Mutating a minibinder against head decoration protein

The target is head decoration protein: MAYLNPRVLDLGLNVLVTETTRLHYCSDEPTTYAQAVSLSLGSKASPTIGAPVDRTPSGRKVTVAAVANGAATGAGSITHYALVDATNSRLLATRETAAAKAVATGDTITSAAFDVGIPGAGGA

The starting minibinder is: QSPEEMRRMLKVTKKAAKKFGVKPTGSVSENILLIFEAFDKDPFSKRNLAIMSEFEQGMRKFI

The two are predicted to dock like this:
């Protein structure tokens, strides 16, 4: 078993809190900033992300708040969230959605809150 | 991204920037930033949705 002070994990997670400019709803998992844009079926500017808190079973996490008013700009099936820093052209984090969601251009996108976590030194 | 793909991507981003009435740049990344800033002024307007939808279709050619 190894040790990581919560401060080490929190400095990483606070990148998400402070630098995220947009949540993209993507049709596949992007691996670059350009892909987060090209795979995007819709987005929400300035998503609300809470401060780091304890993660179960280990580590720390942030929670991206539920969104009531994302804007669909394409048609297809949303399968991934992507958090980006558009100012610096960085893909910051991705996460698979709990279920695929069909959208059409002009739809209002709602999304549930979701977590992004860094496990502790034990890896779980 | 090949140099040819980057030129095409730049062209797609410049076209969308112009349609939003912002001055396009020589940078794909800067143009994307300007496009979304302009879009965000009224993200449910028919005009902004149409421009963004066309932009996304153009960008999907490079996936």
């Amino acid at each position: 078993m190894a040790y990581l002070n919560p401060r080490v994990l929190d400095l990483g997670l606070n990148v998400l809190v402070t630098e995220t400019t947009r949540l993209h709803y993507c049709s596949d998992e992007p691996t670059t900033y350009a892909q987060a844009v090209s795979l995007s079926l819709g987005s929400k500017a300035s998503p609300t992300i809470g401060a780091p808190v304890d993660r179960t079973p280990s580590g720390r996490k942030v929670t991206v708040a539920a969104v009531a008013n994302g804007a669909a700009t394409g048609a297809g099936s949303i399968t991934h969230y992507a958090l980006v820093d558009a100012t610096n052209s960085r893909l910051l984090a991705t996460r698979e959605t709990a279920a695929a969601k069909a959208v059409a251009t002009g739809d209002t996108i709602t999304s549930a809150a979701f977590d992004v976590g860094i496990p502790g030194a034990g890896g779980a | 991204q090949s140099p040819e793909e980057m030129r095409r991507m730049l062209k797609v981003t410049k076209k969308a920037a112009k349609k939003f009435g912002v001055k396009p740049t020589g940078s794909v990344s800067e143009n994307i930033l300007l496009i979304f800033e302009a879009f965000d002024k009224d993200p449910f307007s028919k005009r902004n949705l149409a421009i963004m939808s066309e932009f996304e279709q153009g960008m999907r050619k490079f996936i």

All structures and binding outcomes here are computed predictions, and none comes from an experiment.

The first variant, P43S, leaves predicted binding essentially unchanged. Proline and serine at this binder loop position both only graze target A71, which suggests that the site contributes little. The starting design remains the parent, the best design so far, on which each variant is built.

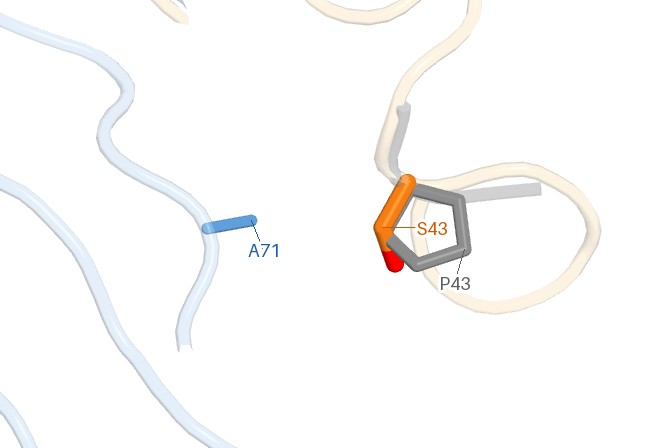
P43S beside target A71, with the old side chain in gray, the new one in orange and target residues in blue. Here and below, any dashes link polar atoms that lie close in one sampled model; the discussion ignores those that don't recur across predictions.

I32W, in the binder's second helix, is disfavored by the calculation. Isoleucine rests against target Y33, while tryptophan also reaches target A34 and V37. Elsewhere, binder R60 gains contact with target S38, but binder L49 leaves target G106. The bulky ring may shift the binder at the expense of its overall fit.

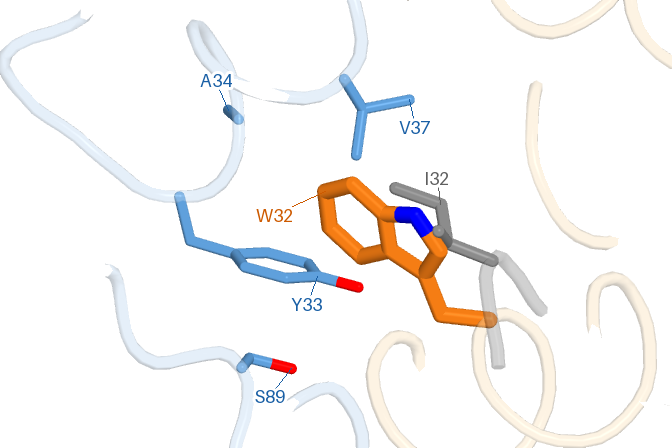
I32W with target Y33, A34, V37 and S89.

F36M, one turn along the same helix, scores below the parent. Phenylalanine lies against target R22 and H24. Methionine keeps R22 but trades H24 for target V37, and binder L33 picks up target T87. A flat, rigid ring probably suits the planar arginine and histidine groups better than a flexible chain does.

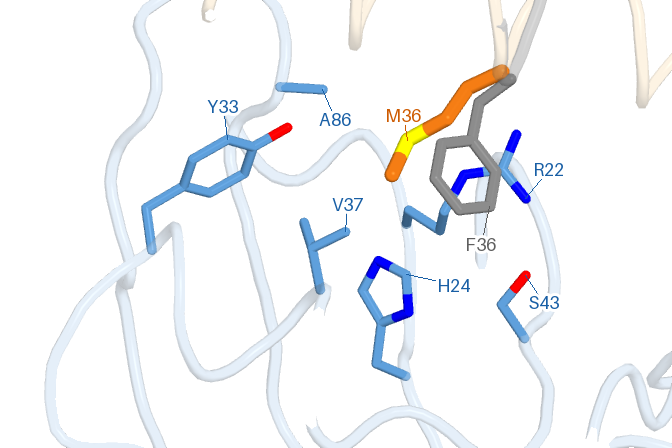
F36M among target R22, H24, V37 and their neighbors.

With L33S/M52S, predicted affinity falls. Binder position 33 exchanges packing against target A86 for a hydrogen bond to its backbone, while position 52, in the third helix, still meets target T73. Two small polar residues likely bury less nonpolar surface, though the cost cannot be assigned to either alone.

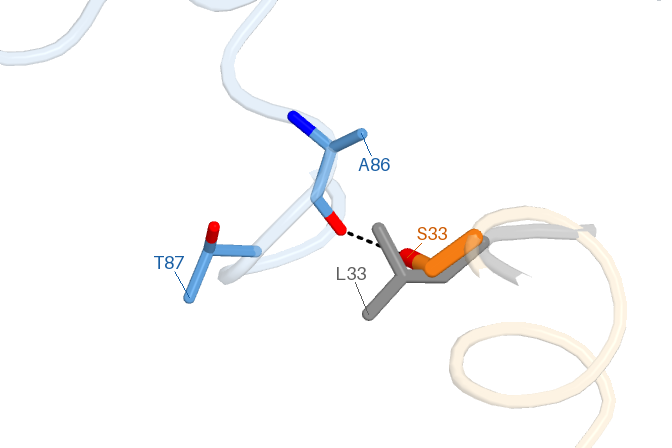
L33S with target A86 and T87.

S29H is expected to be a stronger binder and becomes the parent. The serine, in the second helix, forms a hydrogen bond to target S89. Histidine retains that bond and also packs against target Y33 and S89, so the gain plausibly comes from covering more surface without giving up the polar interaction.

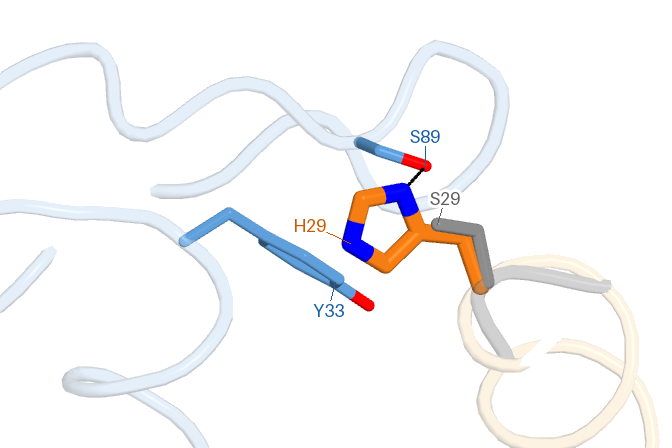
S29H with target Y33 and S89.

Predicted binding is reduced by F39M. In the parent, this second-helix phenylalanine sits against target A71 and T73, whereas methionine only skims target R22 and S43. The ring appears to cover these small strand residues in a way that methionine, although also hydrophobic, does not.

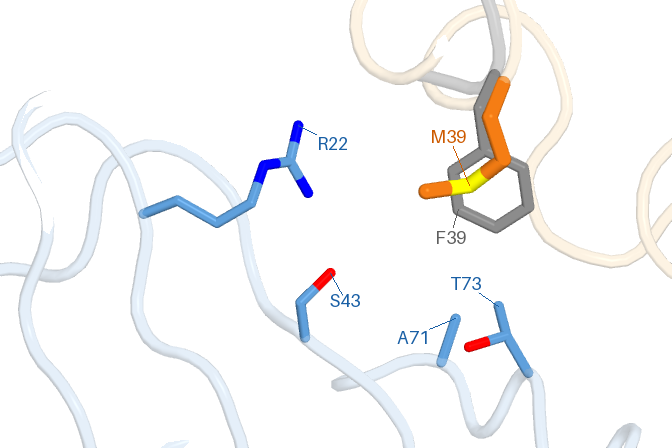
F39M with target R22, S43, A71 and T73.

L49E/E56F, both in the third helix, scores far below the parent. Before mutation, binder L49 lies against target G106, and binder E56 forms hydrogen bonds to target T73 and the backbone of target L41 and G74. The variant cannot be placed reliably on the target, so its contacts are unknown. Putting a charge at a packing site and removing a hydrogen-bonding side chain could each be costly.

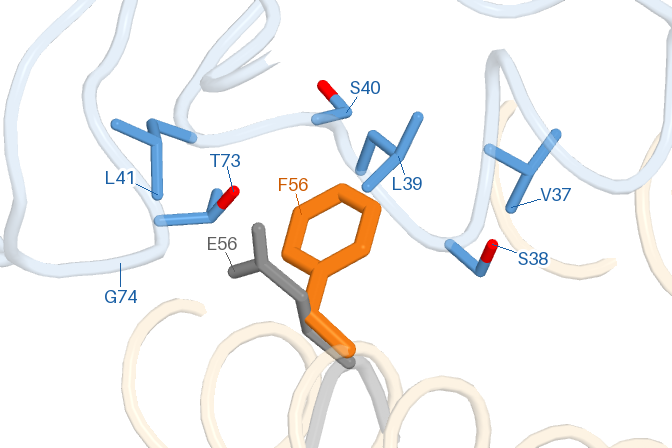
E56F, overlaid on the parent's pose, with target L41, T73, G74 and nearby residues.

H29D/I63Q is favored by the calculation, and both mutations are carried forward. Binder D29 keeps the hydrogen bond and packing with target S89 but gives up target Y33. At the binder's C terminus, isoleucine touches target S38 and L39, while glutamine finds no stable partner. These contacts do not explain the gain, and neither mutation can be credited alone.

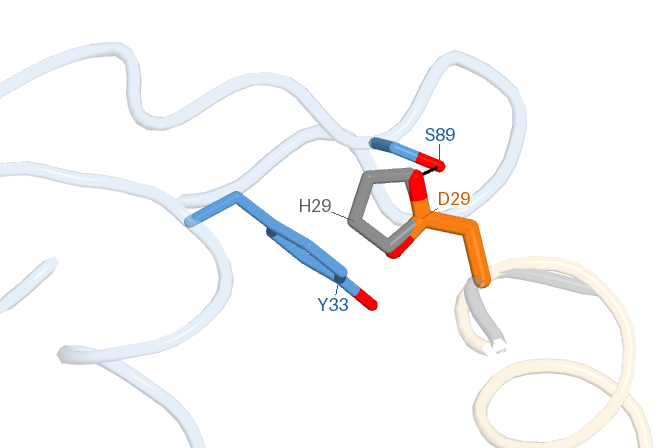
H29D with target Y33 and S89.

Predicted affinity falls sharply with I32T/L49Y. Binder I32 contacts target Y33 and V37 in this parent, and threonine retains only V37, although binder D29 now reaches Y33. Tyrosine at 49 spreads from target G106 onto A72 and T73. Lost hydrophobic packing at 32, excess bulk at 49, or both may be responsible.

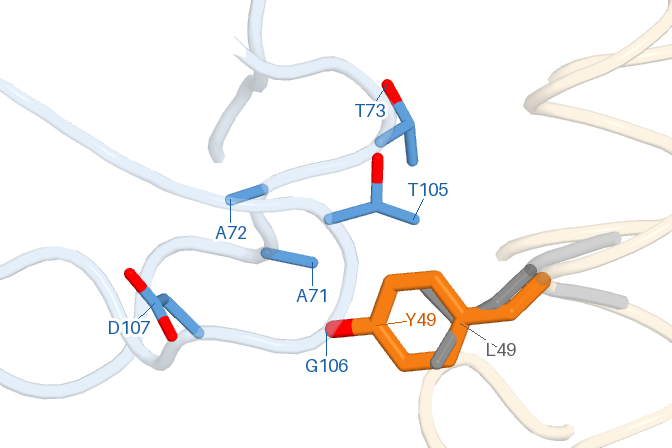
L49Y with target A72, T73, G106 and surrounding residues.

E56H scores about level with the parent and is not kept. In this parent, the glutamate makes only glancing contact with target V37, S38, S40 and T73. Histidine packs against T73 and forms a hydrogen bond to it, a reminder that an added modelled contact need not bring a net benefit.

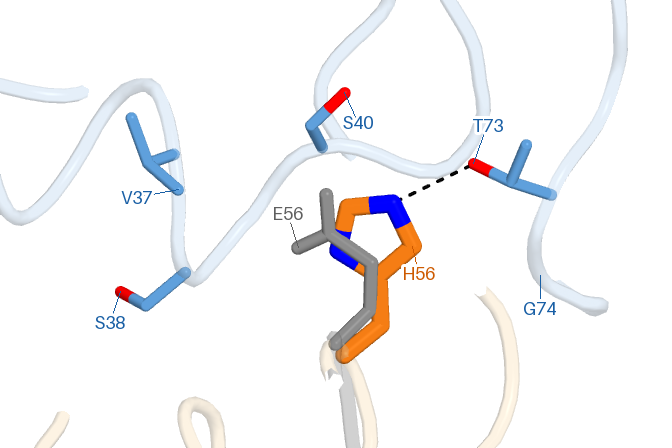
E56H with target V37, S38, S40, T73 and G74.

D40N/R60M is expected to be a much weaker binder. Binder D40, in the second helix, forms a salt bridge with target R22, while binder R60, in the third, only brushes target S38, S40 and L41. The calculation finds no dependable arrangement for the variant. Losing the charge opposite R22 is the likelier cause, but the mutations are not tested separately.

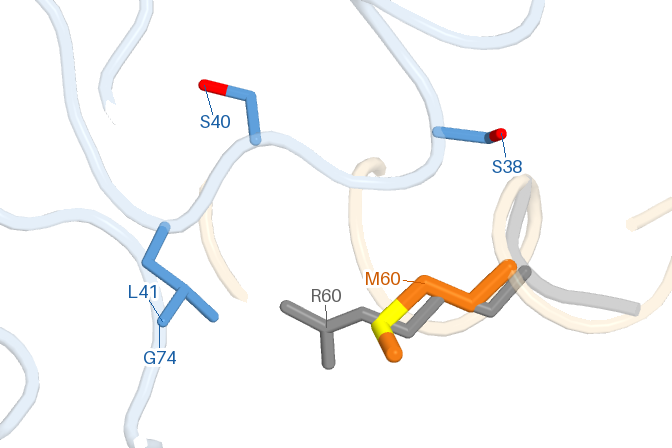
R60M, overlaid on the parent's pose, with target S38, S40, L41 and G74.

The calculation strongly disfavors F36M/S53G. Methionine at 36 again exchanges target H24 for V37. In the third helix, position 53 keeps a light touch on target T73 but loses one on T105. Binder L49 moves from target G106 to T73, and binder L33 and R60 gain target T87 and S38, respectively. Glycine may compound the known cost of F36M by loosening the helix, although the parent has changed since that single mutation.

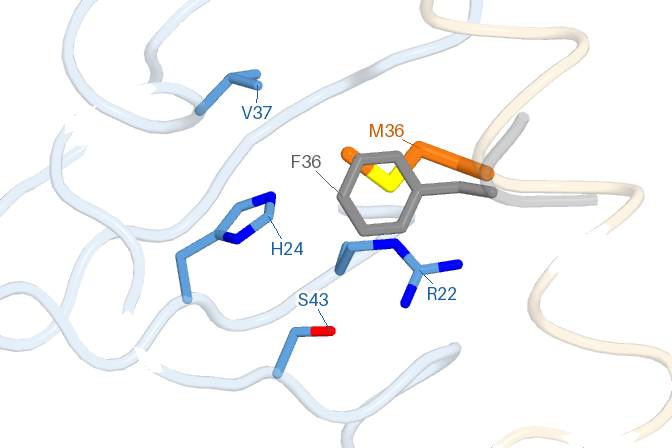
F36M with target R22, H24, V37 and S43.

For D29R/L33M, predicted binding is greatly reduced. Arginine at 29 loses the hydrogen bond to target S89 and lies against target N88 instead. Methionine at 33 leaves target A86 and scarcely reaches T87. Binder R60 gains target S38, but this apparently cannot offset the disruption of two neighboring turns of the second helix.

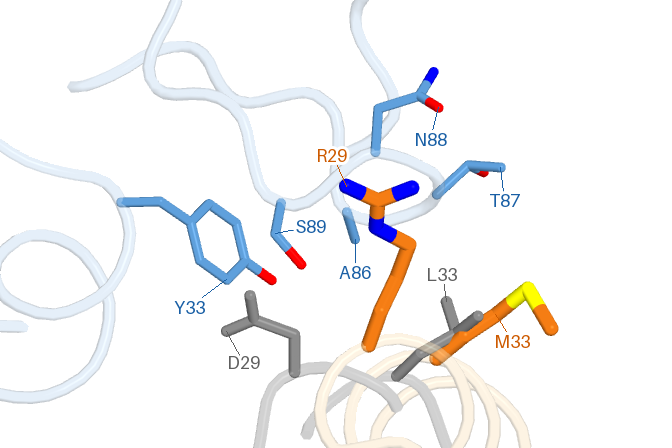
D29R/L33M with target Y33, A86, T87, N88 and S89.

Predicted affinity rises with L49I/F62A, which becomes the parent. Isoleucine at 49 sits on target G106 as leucine does, and position 62, late in the third helix, has no lasting target contact in either form. Binder F44 gains target G70 and binder Q63 forms a hydrogen bond to the backbone of target A34, while binder F39 loses target A71. The binder may settle slightly differently, through either mutation or both.

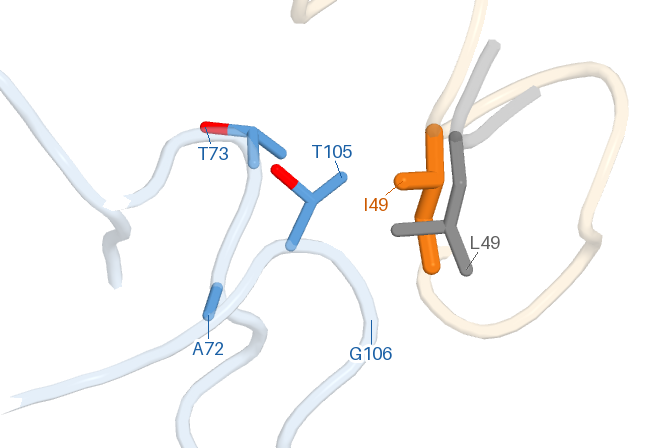
L49I with target A72, T73, T105 and G106.

Q1T/L33I makes no appreciable difference to predicted binding, so the parent stays. The binder's first residue loses its faint contacts with target T32 and A34, and isoleucine at 33 preserves the packing against target A86. That site seems to accept either branched aliphatic side chain.

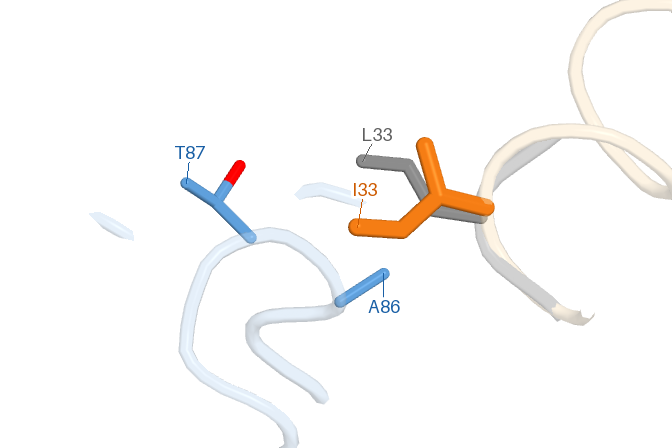
L33I with target A86 and T87.

I49Y scores far below the parent. Tyrosine keeps target G106, adds target A71 and T73, and forms a hydrogen bond to the backbone of target D107, while binder F39 regains A71. The contacts alone do not account for the drop, but the ring may be too large to sit comfortably so near the target backbone. This single mutation also suggests that tyrosine contributes to the result for I32T/L49Y.

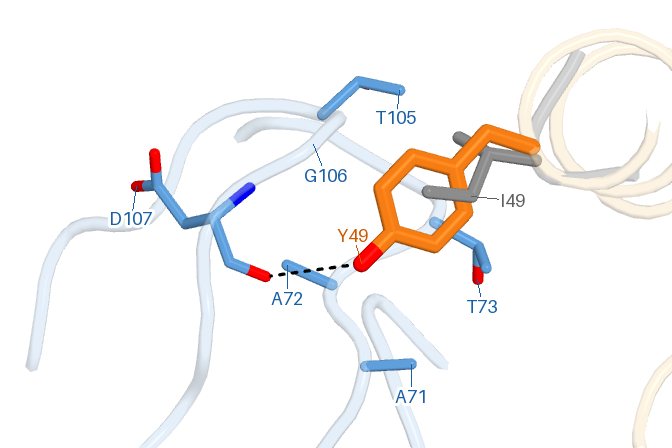
I49Y with target A71, T73, G106, D107 and their neighbors.

F44D is expected to be a weaker binder. From its binder loop, phenylalanine covers target G70, A71 and T108, whereas aspartate holds no consistent contact. These small, uncharged residues presumably offer a good surface for a ring and little compensation for stripping water from a carboxylate.

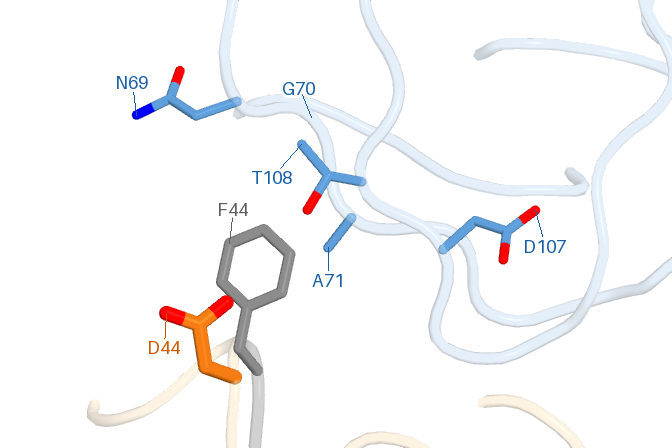
F44D with target N69, G70, A71, D107 and T108.

S53D/F55W, in the third helix, is disfavored by the calculation. Serine at 53 bonds to the backbone of target T73 in this parent, while aspartate packs against target T73 and T105 and forms a hydrogen bond to T105. Either ring at 55 meets target V37. Binder E56 also gains V37 but loses its hydrogen bond to T73, and binder Q63 loses its bond to target A34. One or both larger side chains may push these polar pairs out of alignment.

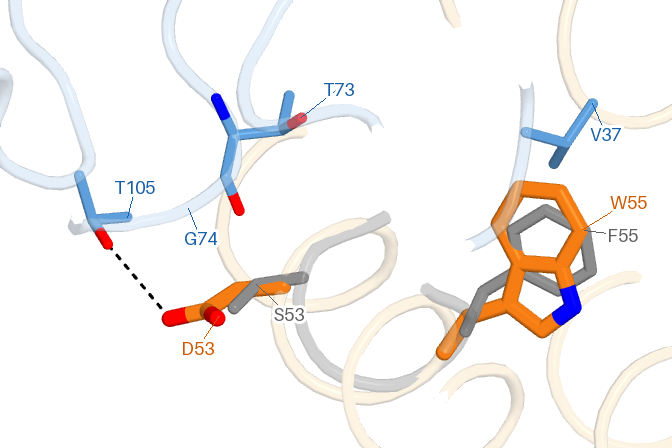
S53D/F55W with target V37, T73, G74 and T105.

With M9N, in the binder's first helix, predicted affinity falls. Methionine only just reaches target A34, and asparagine has no persistent contact, yet binder Q63 loses both its packing and its backbone hydrogen bond with A34. The effect may be indirect, with methionine supporting the helical bundle that positions the C terminus.

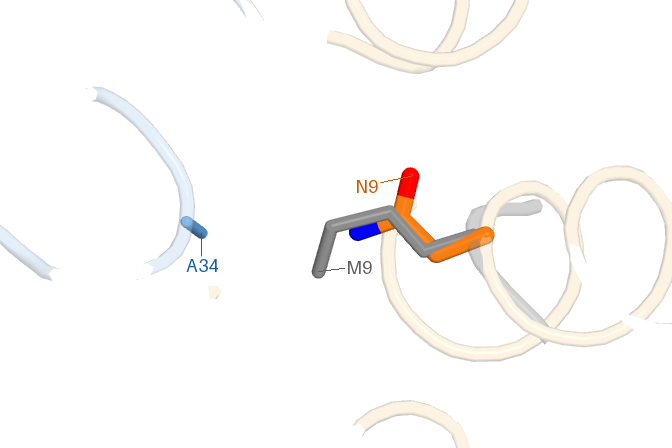
M9N with target A34.

The best design overall is the L49I/F62A variant, which differs from the start by S29D/L49I/F62A/I63Q. It is expected to be a much stronger binder than the starting design, and its interface is predicted with confidence.

Its sequence is: QSPEEMRRMLKVTKKAAKKFGVKPTGSVDENILLIFEAFDKDPFSKRNIAIMSEFEQGMRKAQ

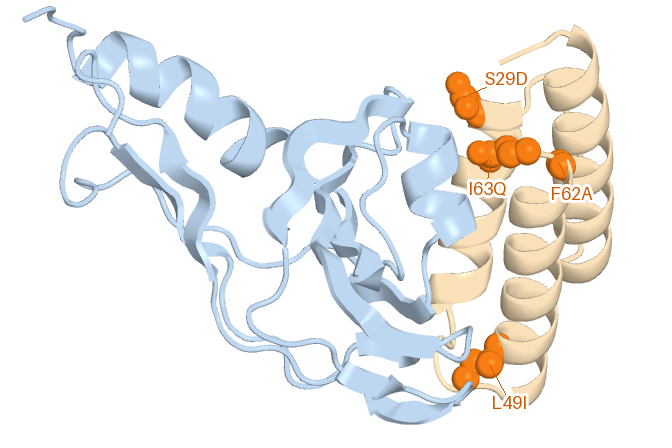
The whole final complex, with the target in pale blue, the binder in pale orange and the side chains of S29D/L49I/F62A/I63Q as orange spheres.

Against this target, the predictions favor a largely hydrophobic face built from the binder's second and third helices and the loop between them. They favor aromatic rings at binder 36 against target R22 and H24, at 39 against target T73, and at 44 over target G70, A71 and T108. Branched aliphatic residues suit binder 32 against target Y33, 33 against target A86, and 49 against target G106. Binder M52, F55 and M59 extend the face over target T73, V37 and S38, though none is varied alone.

Among polar contacts, the favored designs keep an acidic residue at binder 40 opposite target R22, and a hydrogen-bonding residue such as histidine or aspartate at 29 opposite target S89. In the best design, binder S53 and E56 bond to target T73, and binder R60 and Q63 bond to the backbone of target S38 and A34, respectively. Binder positions 1, 43 and 56 appear to tolerate some polar substitutions.

The predictions argue against tryptophan at binder 32, tyrosine at 49, methionine in place of the rings at 36 and 39, aspartate at 44 and asparagine at 9. On the less certain evidence of paired mutations, they also discourage arginine at 29, a neutral residue at 40 and glycine at 53. Overall, they favor side chains that fit each patch in size and chemistry over those that simply touch more of the target.